# Nanobody variants against Escherichia coli antigen 43

Target, from the autotransporter antigen 43 (Ag43): MEGKADNVVLENGGRLDVLTGHTATNTRVDDGGTLDVRNGGTATTVSMGNGGVLLADSGAAVSGTRSDGKAFSIGGGQADALMLEKGSSFTLNAGDTATDTTVNGGLFTARGGTLAGTTTLNNGAILTLSGRR

Starting nanobody (numbered sequentially, like the target): QVQLVESGGGLVQAGGSLRLSCTASGYTGTFQGMAWYRQAPGKERELVAAIGVFGNTNYADSVKGRFTISRDNTKNTVSLQMDSLKPEDTAVYYCNAESADPSRGRVRDFWGQGTQVTVSS

Predicted starting complex, target first:
Amino acid sequence: MEGKADNVVLENGGRLDVLTGHTATNTRVDDGGTLDVRNGGTATTVSMGNGGVLLADSGAAVSGTRSDGKAFSIGGGQADALMLEKGSSFTLNAGDTATDTTVNGGLFTARGGTLAGTTTLNNGAILTLSGRR
Amino acid sequence: QVQLVESGGGLVQAGGSLRLSCTASGYTGTFQGMAWYRQAPGKERELVAAIGVFGNTNYADSVKGRFTISRDNTKNTVSLQMDSLKPEDTAVYYCNAESADPSRGRVRDFWGQGTQVTVSS
């Protein structure tokens, strides 16, 4: 379990890939930046700015702040209060749960998982449902 | 144990100003989000303003241009400057702080006990 990034600012085409078993801490994702957290990767204290891109699935561990200043978390087969802006993508795996997800122009793919609370779709958001549990 | 303590509420004439402050104790990290909510009699609690760890903000439409949220991460303090106050701003104002637990994929909310703001015409 090696590989670590700390205090990274992603903007203007900057990209950080957090691979399985790797960890990033204190990542800011501004306009033109991309943070891709793979299944089994961990990114804590993430701050999403306007125009920042997050790529993840429910097998990742991600905690941080949405572009509107509210907190979100992904981990343990759950996602809570996730906000997906344009370019962002989240995949909910079978058996997992996403609660109160807001999709503001991003892509939310549910592969048999449970959508709990209110799921909000704005600004050309795409929600794809596939599979049943 | 986490405690949020609000201060700065009170009675003010329409057009006046107040500054609310809230300090969190018993928490060793930095909250991912801090916010002010308000609840008027007979209404549901509503978000007034929120601010993230790097200073990104969000405001209710009814307060944009009049209210300013700020935070000091080293002291776990959030403040709300309220200018050009109106009678409809009368409410109990609640401090909110949020932690994000990636091991469980959960956001935890912590709340203050509230401070009364009364704006007279």

All structures and binding effects described here were predicted by computation, and none was measured.

## Variant 1

The nanobody received tyrosine in place of Pro102, a CDR3 residue that rested against target Ala61 and Ser63. Predicted affinity decreased sharply. No reliable pose emerged, perhaps because the loop needed proline's compact, rigid ring.

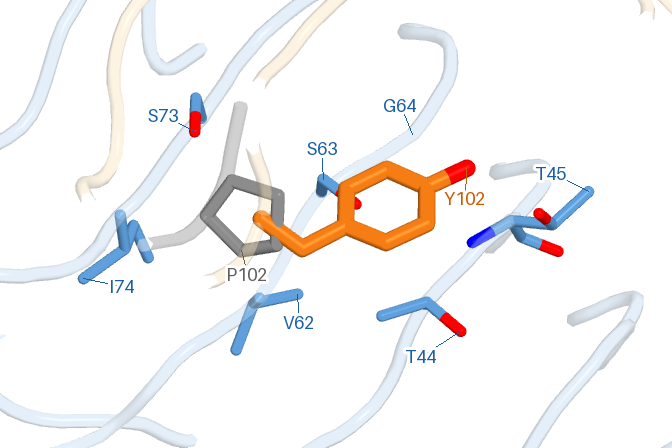
Tyrosine (orange) in place of Pro102 (gray), overlaid on the earlier pose, with target residues including Val62, Ser63 and Ser73 in blue. Throughout, dashed lines are the polar contacts of just the one model drawn; the text follows the consensus of the predictions, so the two can differ.

## Variant 2

This variant combined asparagine in place of Gln32 (CDR1) with proline in place of Gly52 (CDR2). The glutamine had hydrogen-bonded to target Thr65 and touched Gly64 and Ala71, while the glycine grazed Thr65 and Gly69. The pair was predicted to be very damaging. The binding geometry was uncertain, and neither mutation could be blamed alone.

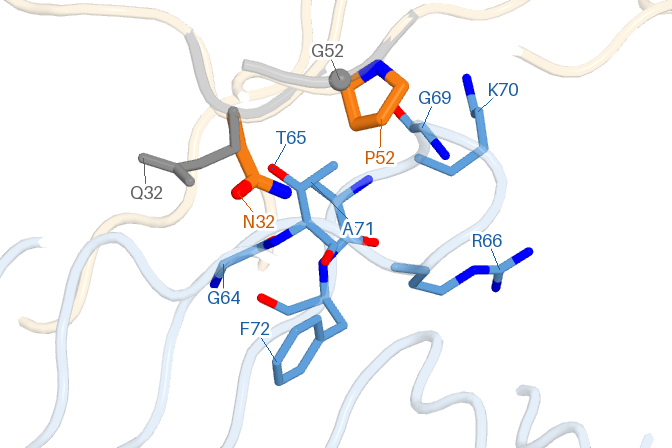
Asparagine in place of Gln32 and proline in place of Gly52, overlaid on the earlier pose by target Thr65, Gly69 and Ala71.

## Variant 3

Glycine in place of Pro102 removed the CDR3 ring that met target Ala61 and Ser63. The predicted effect was strongly negative. The nanobody could not be placed confidently, possibly reflecting lost packing and a looser loop.

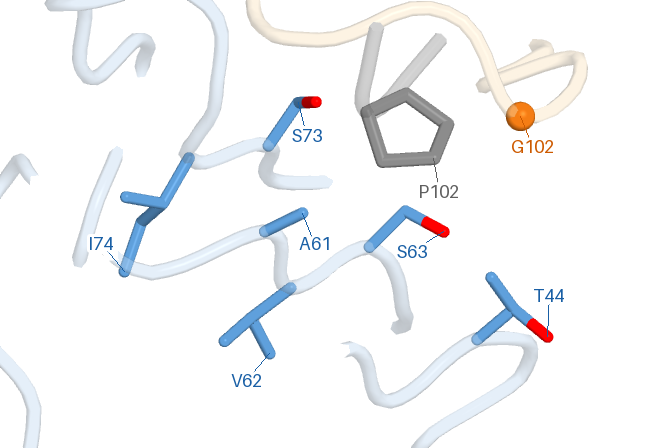
Glycine in place of Pro102, overlaid on the earlier pose near target Ala61 and Ser63.

## Variant 4

Tyrosine in place of Gln32 came with leucine in place of Gly105 in CDR3. The glutamine had contacted target Gly64, Thr65 and Ala71, and the glycine shared a backbone hydrogen bond with target Gly75. Together they were expected to reduce affinity greatly. No dependable complex resulted; either larger side chain might have crowded the interface.

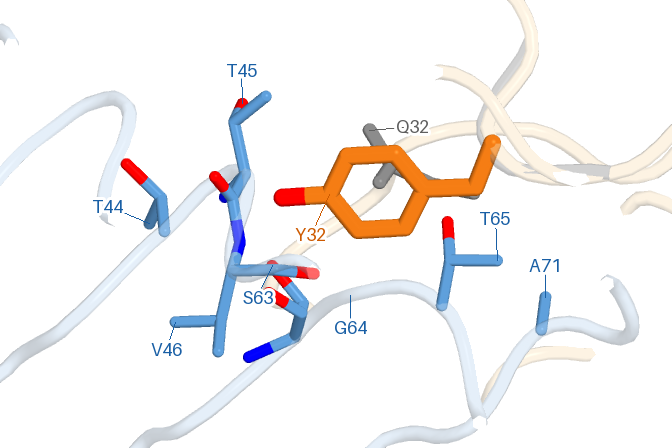
Tyrosine in place of Gln32, overlaid on the earlier pose near target Gly64, Thr65 and Ala71.

## Variant 5

The mutations were proline in place of Ala35 (CDR1) and leucine in place of Val107 (CDR3). The alanine had brushed target Lys70; the valine lay against target Ala71, Phe72 and Asp80, its backbone bonding to Asp80. This variant was inferior by the score. Without a trustworthy pose, the cause remained open.

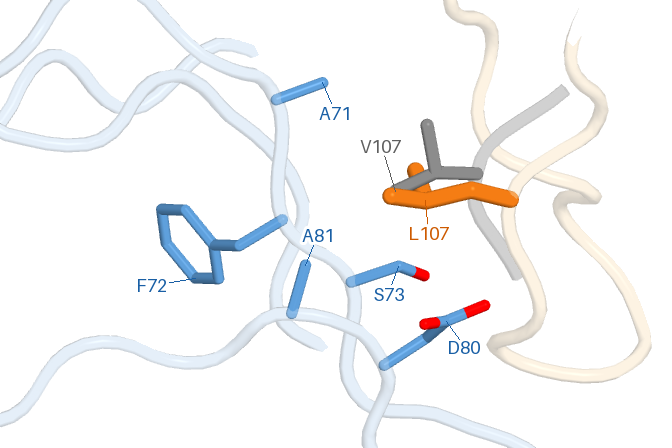
Leucine in place of Val107, with target Ala71, Phe72 and Asp80.

## Variant 6

Proline in place of Ala50 altered a CDR2 residue that leaned on target Lys70. Predicted affinity increased, and this became the baseline. The ring met both Gly69 and Lys70, and nanobody Glu98 gained packing against that lysine. The closer fit apparently outweighed nanobody Gln32 losing its contact with target Gly64 and its hydrogen bonds to Thr65.

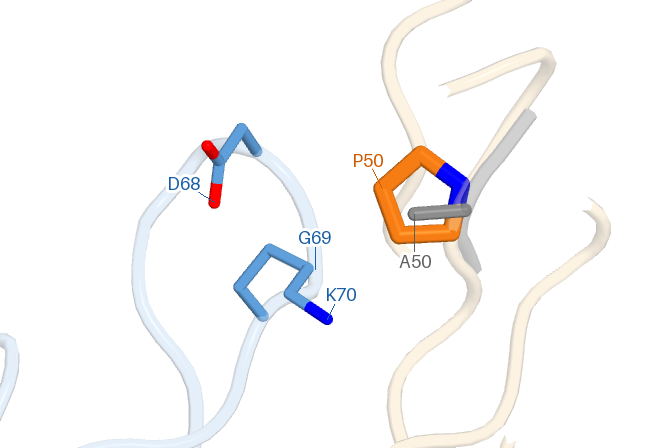
Proline in place of Ala50, beside target Asp68, Gly69 and Lys70.

## Variant 7

CDR3 received glycine in place of Ala100, which had only skimmed target Ser63, Gly64, Phe72 and Ser73. Predicted affinity decreased steeply from the baseline. No convincing pose remained, suggesting that alanine mattered more for loop shape than for contact.

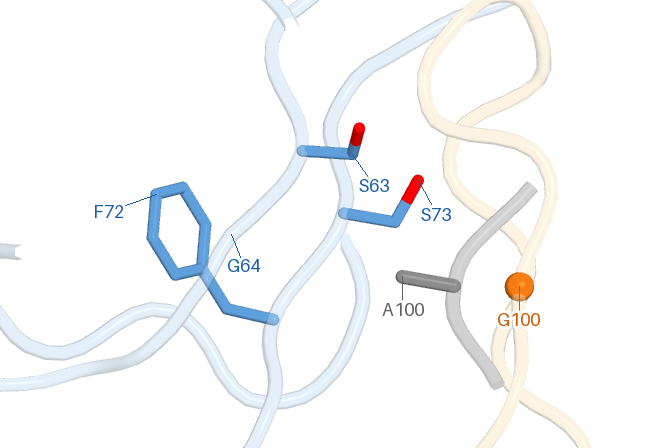
Glycine in place of Ala100, overlaid on the earlier pose near target Ser63, Phe72 and Ser73.

## Variant 8

Serine in place of Gly33 added a side chain where CDR1 lightly touched target Thr65, Gly69 and Ala71. The mutation was predicted to be highly advantageous and joined the baseline. Serine hydrogen-bonded to the Gly69 backbone and nestled against Lys70 and Ala71, although nanobody Glu98 lost its packing against Lys70. The small polar group probably filled a gap while satisfying exposed target backbone.

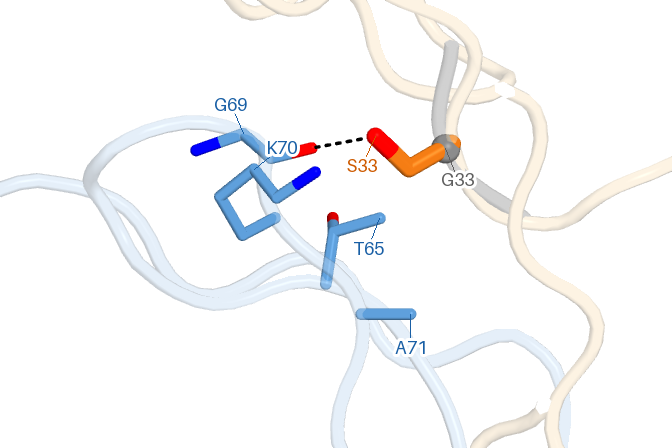
Serine in place of Gly33, with target Gly69, Lys70 and Ala71.

## Variant 9

Arginine in place of Phe54 exchanged a CDR2 ring that lay across target Asn26, Arg28, Thr45 and Ser47. The predicted effect was negative. Arginine formed a salt bridge with target Asp30 and bonded to the Met48 backbone, but sat near the positive Arg28. Nanobody Asn56 and Asn96 also lost hydrogen bonds to target Thr65 and Lys70, respectively. Repulsion and reduced packing plausibly outweighed the gains.

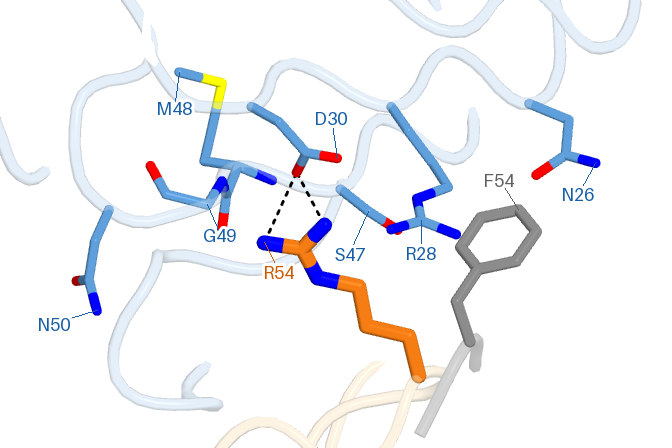
Arginine in place of Phe54, among target Arg28, Asp30, Ser47 and Met48.

## Variant 10

CDR2 took tyrosine in place of Val53 and serine in place of Asn58, residues that had touched target Thr45 and Asp68, respectively. The pair was expected to enhance affinity, and both entered the baseline. Tyrosine kept the Thr45 contact, while serine added hydrogen bonds to the Asp68 backbone; nanobody Asn96 lost its bond to target Lys70. The new bonds may explain the gain, but neither mutation was tested alone.

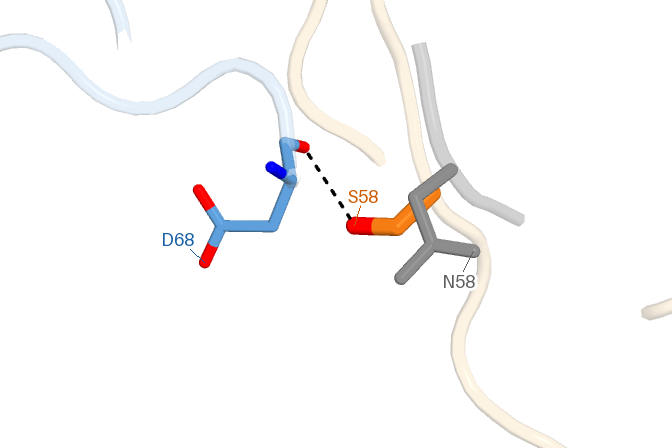
Serine in place of Asn58, next to target Asp68.

## Variant 11

Aspartate in place of Asn56 (CDR2) accompanied proline in place of Val107. The asparagine had hydrogen-bonded to target Ser47, Thr65 and the Arg66 backbone, and the valine's backbone to target Asp80. The combination was far inferior by the score and gave no credible pose. Both mutations removed hydrogen-bond donors, so either could have been responsible.

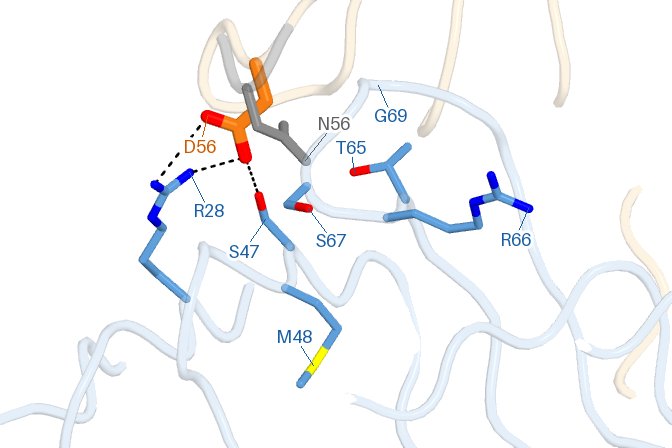
Aspartate in place of Asn56, with target Ser47, Thr65 and Arg66.

## Variant 12

Tyrosine in place of Gly52 put an aromatic ring where CDR2 just reached target Thr65 and Gly69. A large decrease in predicted affinity followed. The pose was unresolved; as with the earlier proline here, the position may have lacked room for a side chain.

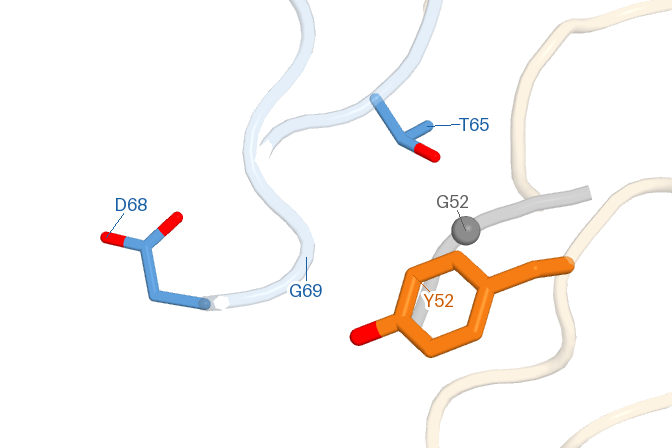
Tyrosine in place of Gly52, near target Thr65, Asp68 and Gly69.

## Variant 13

Methionine in place of Val107 lengthened the CDR3 side chain facing target Ala71, Phe72 and Asp80. It was predicted to be severely damaging. Methionine retained those contacts, but the backbones of nanobody Asp101 and Arg106 lost their hydrogen bonds to target Ser73. Despite some new packing elsewhere, the longer chain probably nudged the loop off that strand.

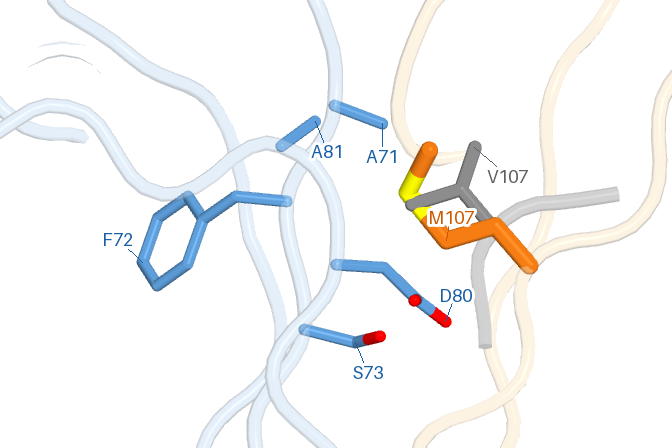
Methionine in place of Val107, with target Phe72, Ser73 and Asp80.

## Variant 14

Next came proline in place of Ala100, a residue in faint contact with target Ser63, Phe72 and Ser73. This was expected to reduce affinity. Proline pressed against Ser63, but nanobody Pro102 lost target Ala61, and nanobody Gln32 lost target Thr45 and Gly64. The ring seemingly gained its contact by displacing neighbors.

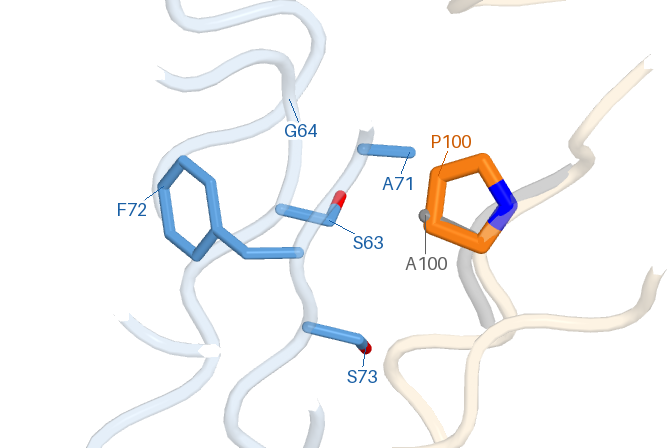
Proline in place of Ala100, beside target Ser63, Gly64 and Ser73.

## Variant 15

Serine in place of Pro102 brought a hydroxyl to the CDR3 position over target Ala61 and Ser63. Predicted affinity decreased markedly. Serine touched Ala61 and Val62 but left Ser63, and nanobody Gln32 lost its bond to target Thr45. Large, minimal and polar replacements had all fared badly, pointing to a need for proline's shape and rigidity.

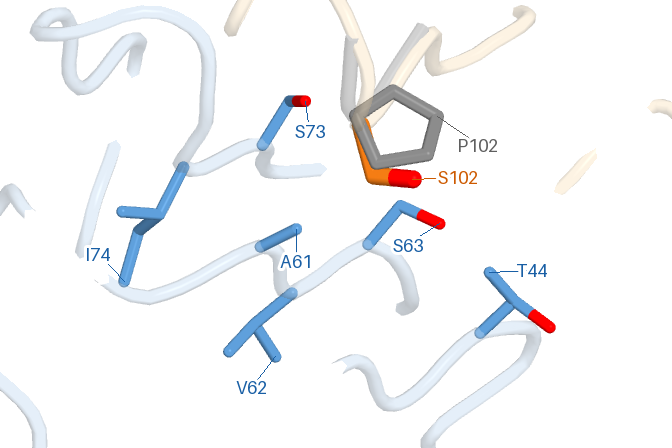
Serine in place of Pro102, with target Ala61, Val62 and Ser63.

## Variant 16

This variant had glycine in place of both Ala100 and Pro102, the former grazing target Ser63, Phe72 and Ser73, the latter resting on Ala61 and Ser63. The predicted effect was heavily negative. The nanobody adopted a different pose, with Gly100 lacking any consistent contact and Gly102 scarcely reaching target Ala56 and Asp57. Added flexibility likely undid the loop's fit.

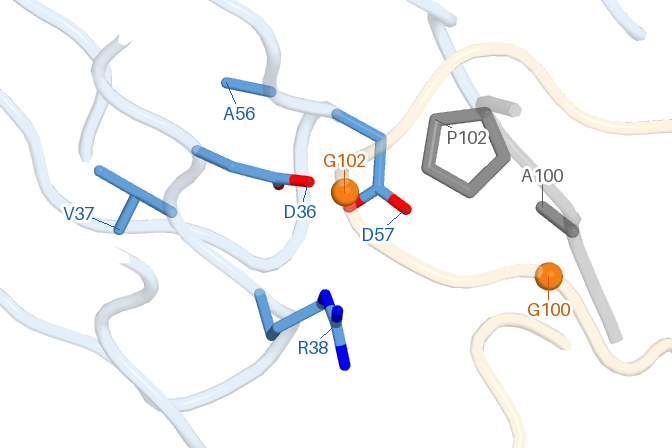
Glycine in place of Ala100 and Pro102, with the old nanobody overlaid on the new pose near target Ala56 and Asp57.

## Variant 17

Alanine in place of Ser33 was paired with proline in place of Ala100. The serine had bonded to the target Gly69 backbone, while Ala100 skimmed target Ser63, Phe72 and Ser73. The result was far inferior by the score. Ala33 kept the packing against target Lys70 and Ala71 but lost the bond; Pro100 met target Ser63 and Ala71, with the same neighboring losses as in variant 14. Since that proline alone had cost less, the serine hydroxyl probably mattered.

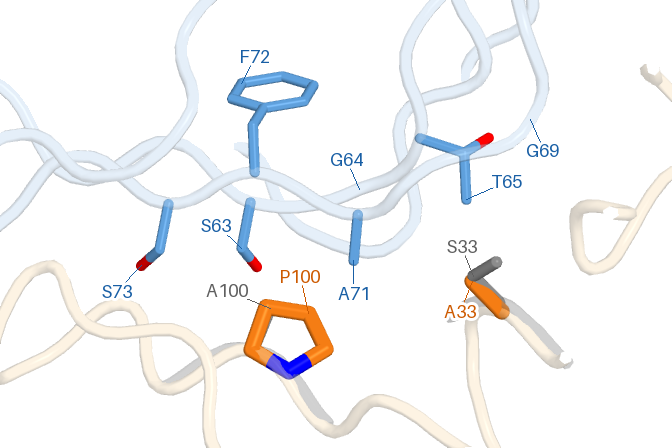
Alanine in place of Ser33 and proline in place of Ala100, with target Ser63, Gly69 and Ala71.

## Variant 18

Aspartate in place of Glu98 shortened the CDR3 acid that formed a salt bridge with target Lys70 and bonded to the Ala71 backbone. It was expected to reduce affinity substantially. The salt bridge survived and nanobody Asn96 regained its bond to Lys70, but the Ala71 hydrogen bond disappeared. Glutamate's length seemed necessary to reach both partners.

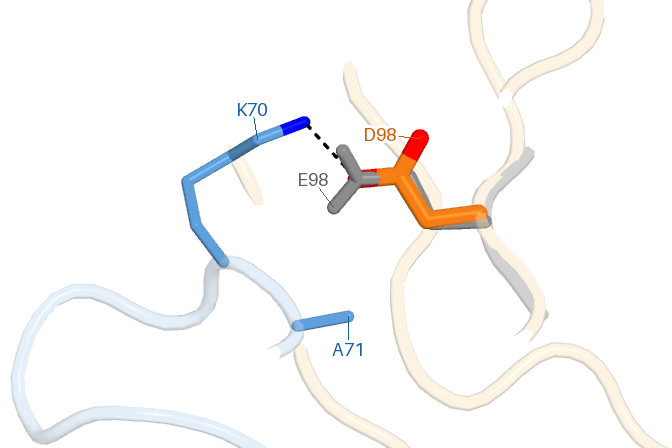
Aspartate in place of Glu98, facing target Lys70 and Ala71.

## The best design and the target's preferences

Variant 10, far superior to the start by the score, was the best design. It carried serine in place of Gly33, proline in place of Ala50, tyrosine in place of Val53 and serine in place of Asn58.

Final nanobody: QVQLVESGGGLVQAGGSLRLSCTASGYTGTFQSMAWYRQAPGKERELVAPIGYFGNTSYADSVKGRFTISRDNTKNTVSLQMDSLKPEDTAVYYCNAESADPSRGRVRDFWGQGTQVTVSS

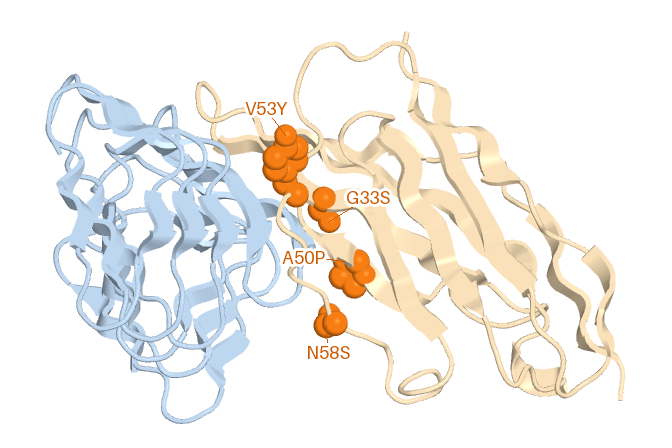
The whole final complex, with the target pale blue, the nanobody pale orange and side chains differing from the start as orange spheres.

The predictions favored a binder that fitted closely around target Asp68 to Ala71 and hydrogen-bonded to that stretch's backbone. On the nanobody, this meant small hydroxyl side chains at 33 and possibly 58, proline at 50, and a full-length glutamate at 98. Nanobody Phe54 supplied an uncharged ring beside target Arg28, and nanobody Asn56 an amide for target Ser47, Thr65 and Arg66.

In CDR3, the predictions favored keeping Ala100, Pro102 and Val107, compact residues that likely held the loop's backbone against target Ser73 and Gly75. They disfavored glycine at nanobody positions 100 or 102, proline at 100, extra bulk at 52 or 107, arginine at 54 and a shorter acid at 98.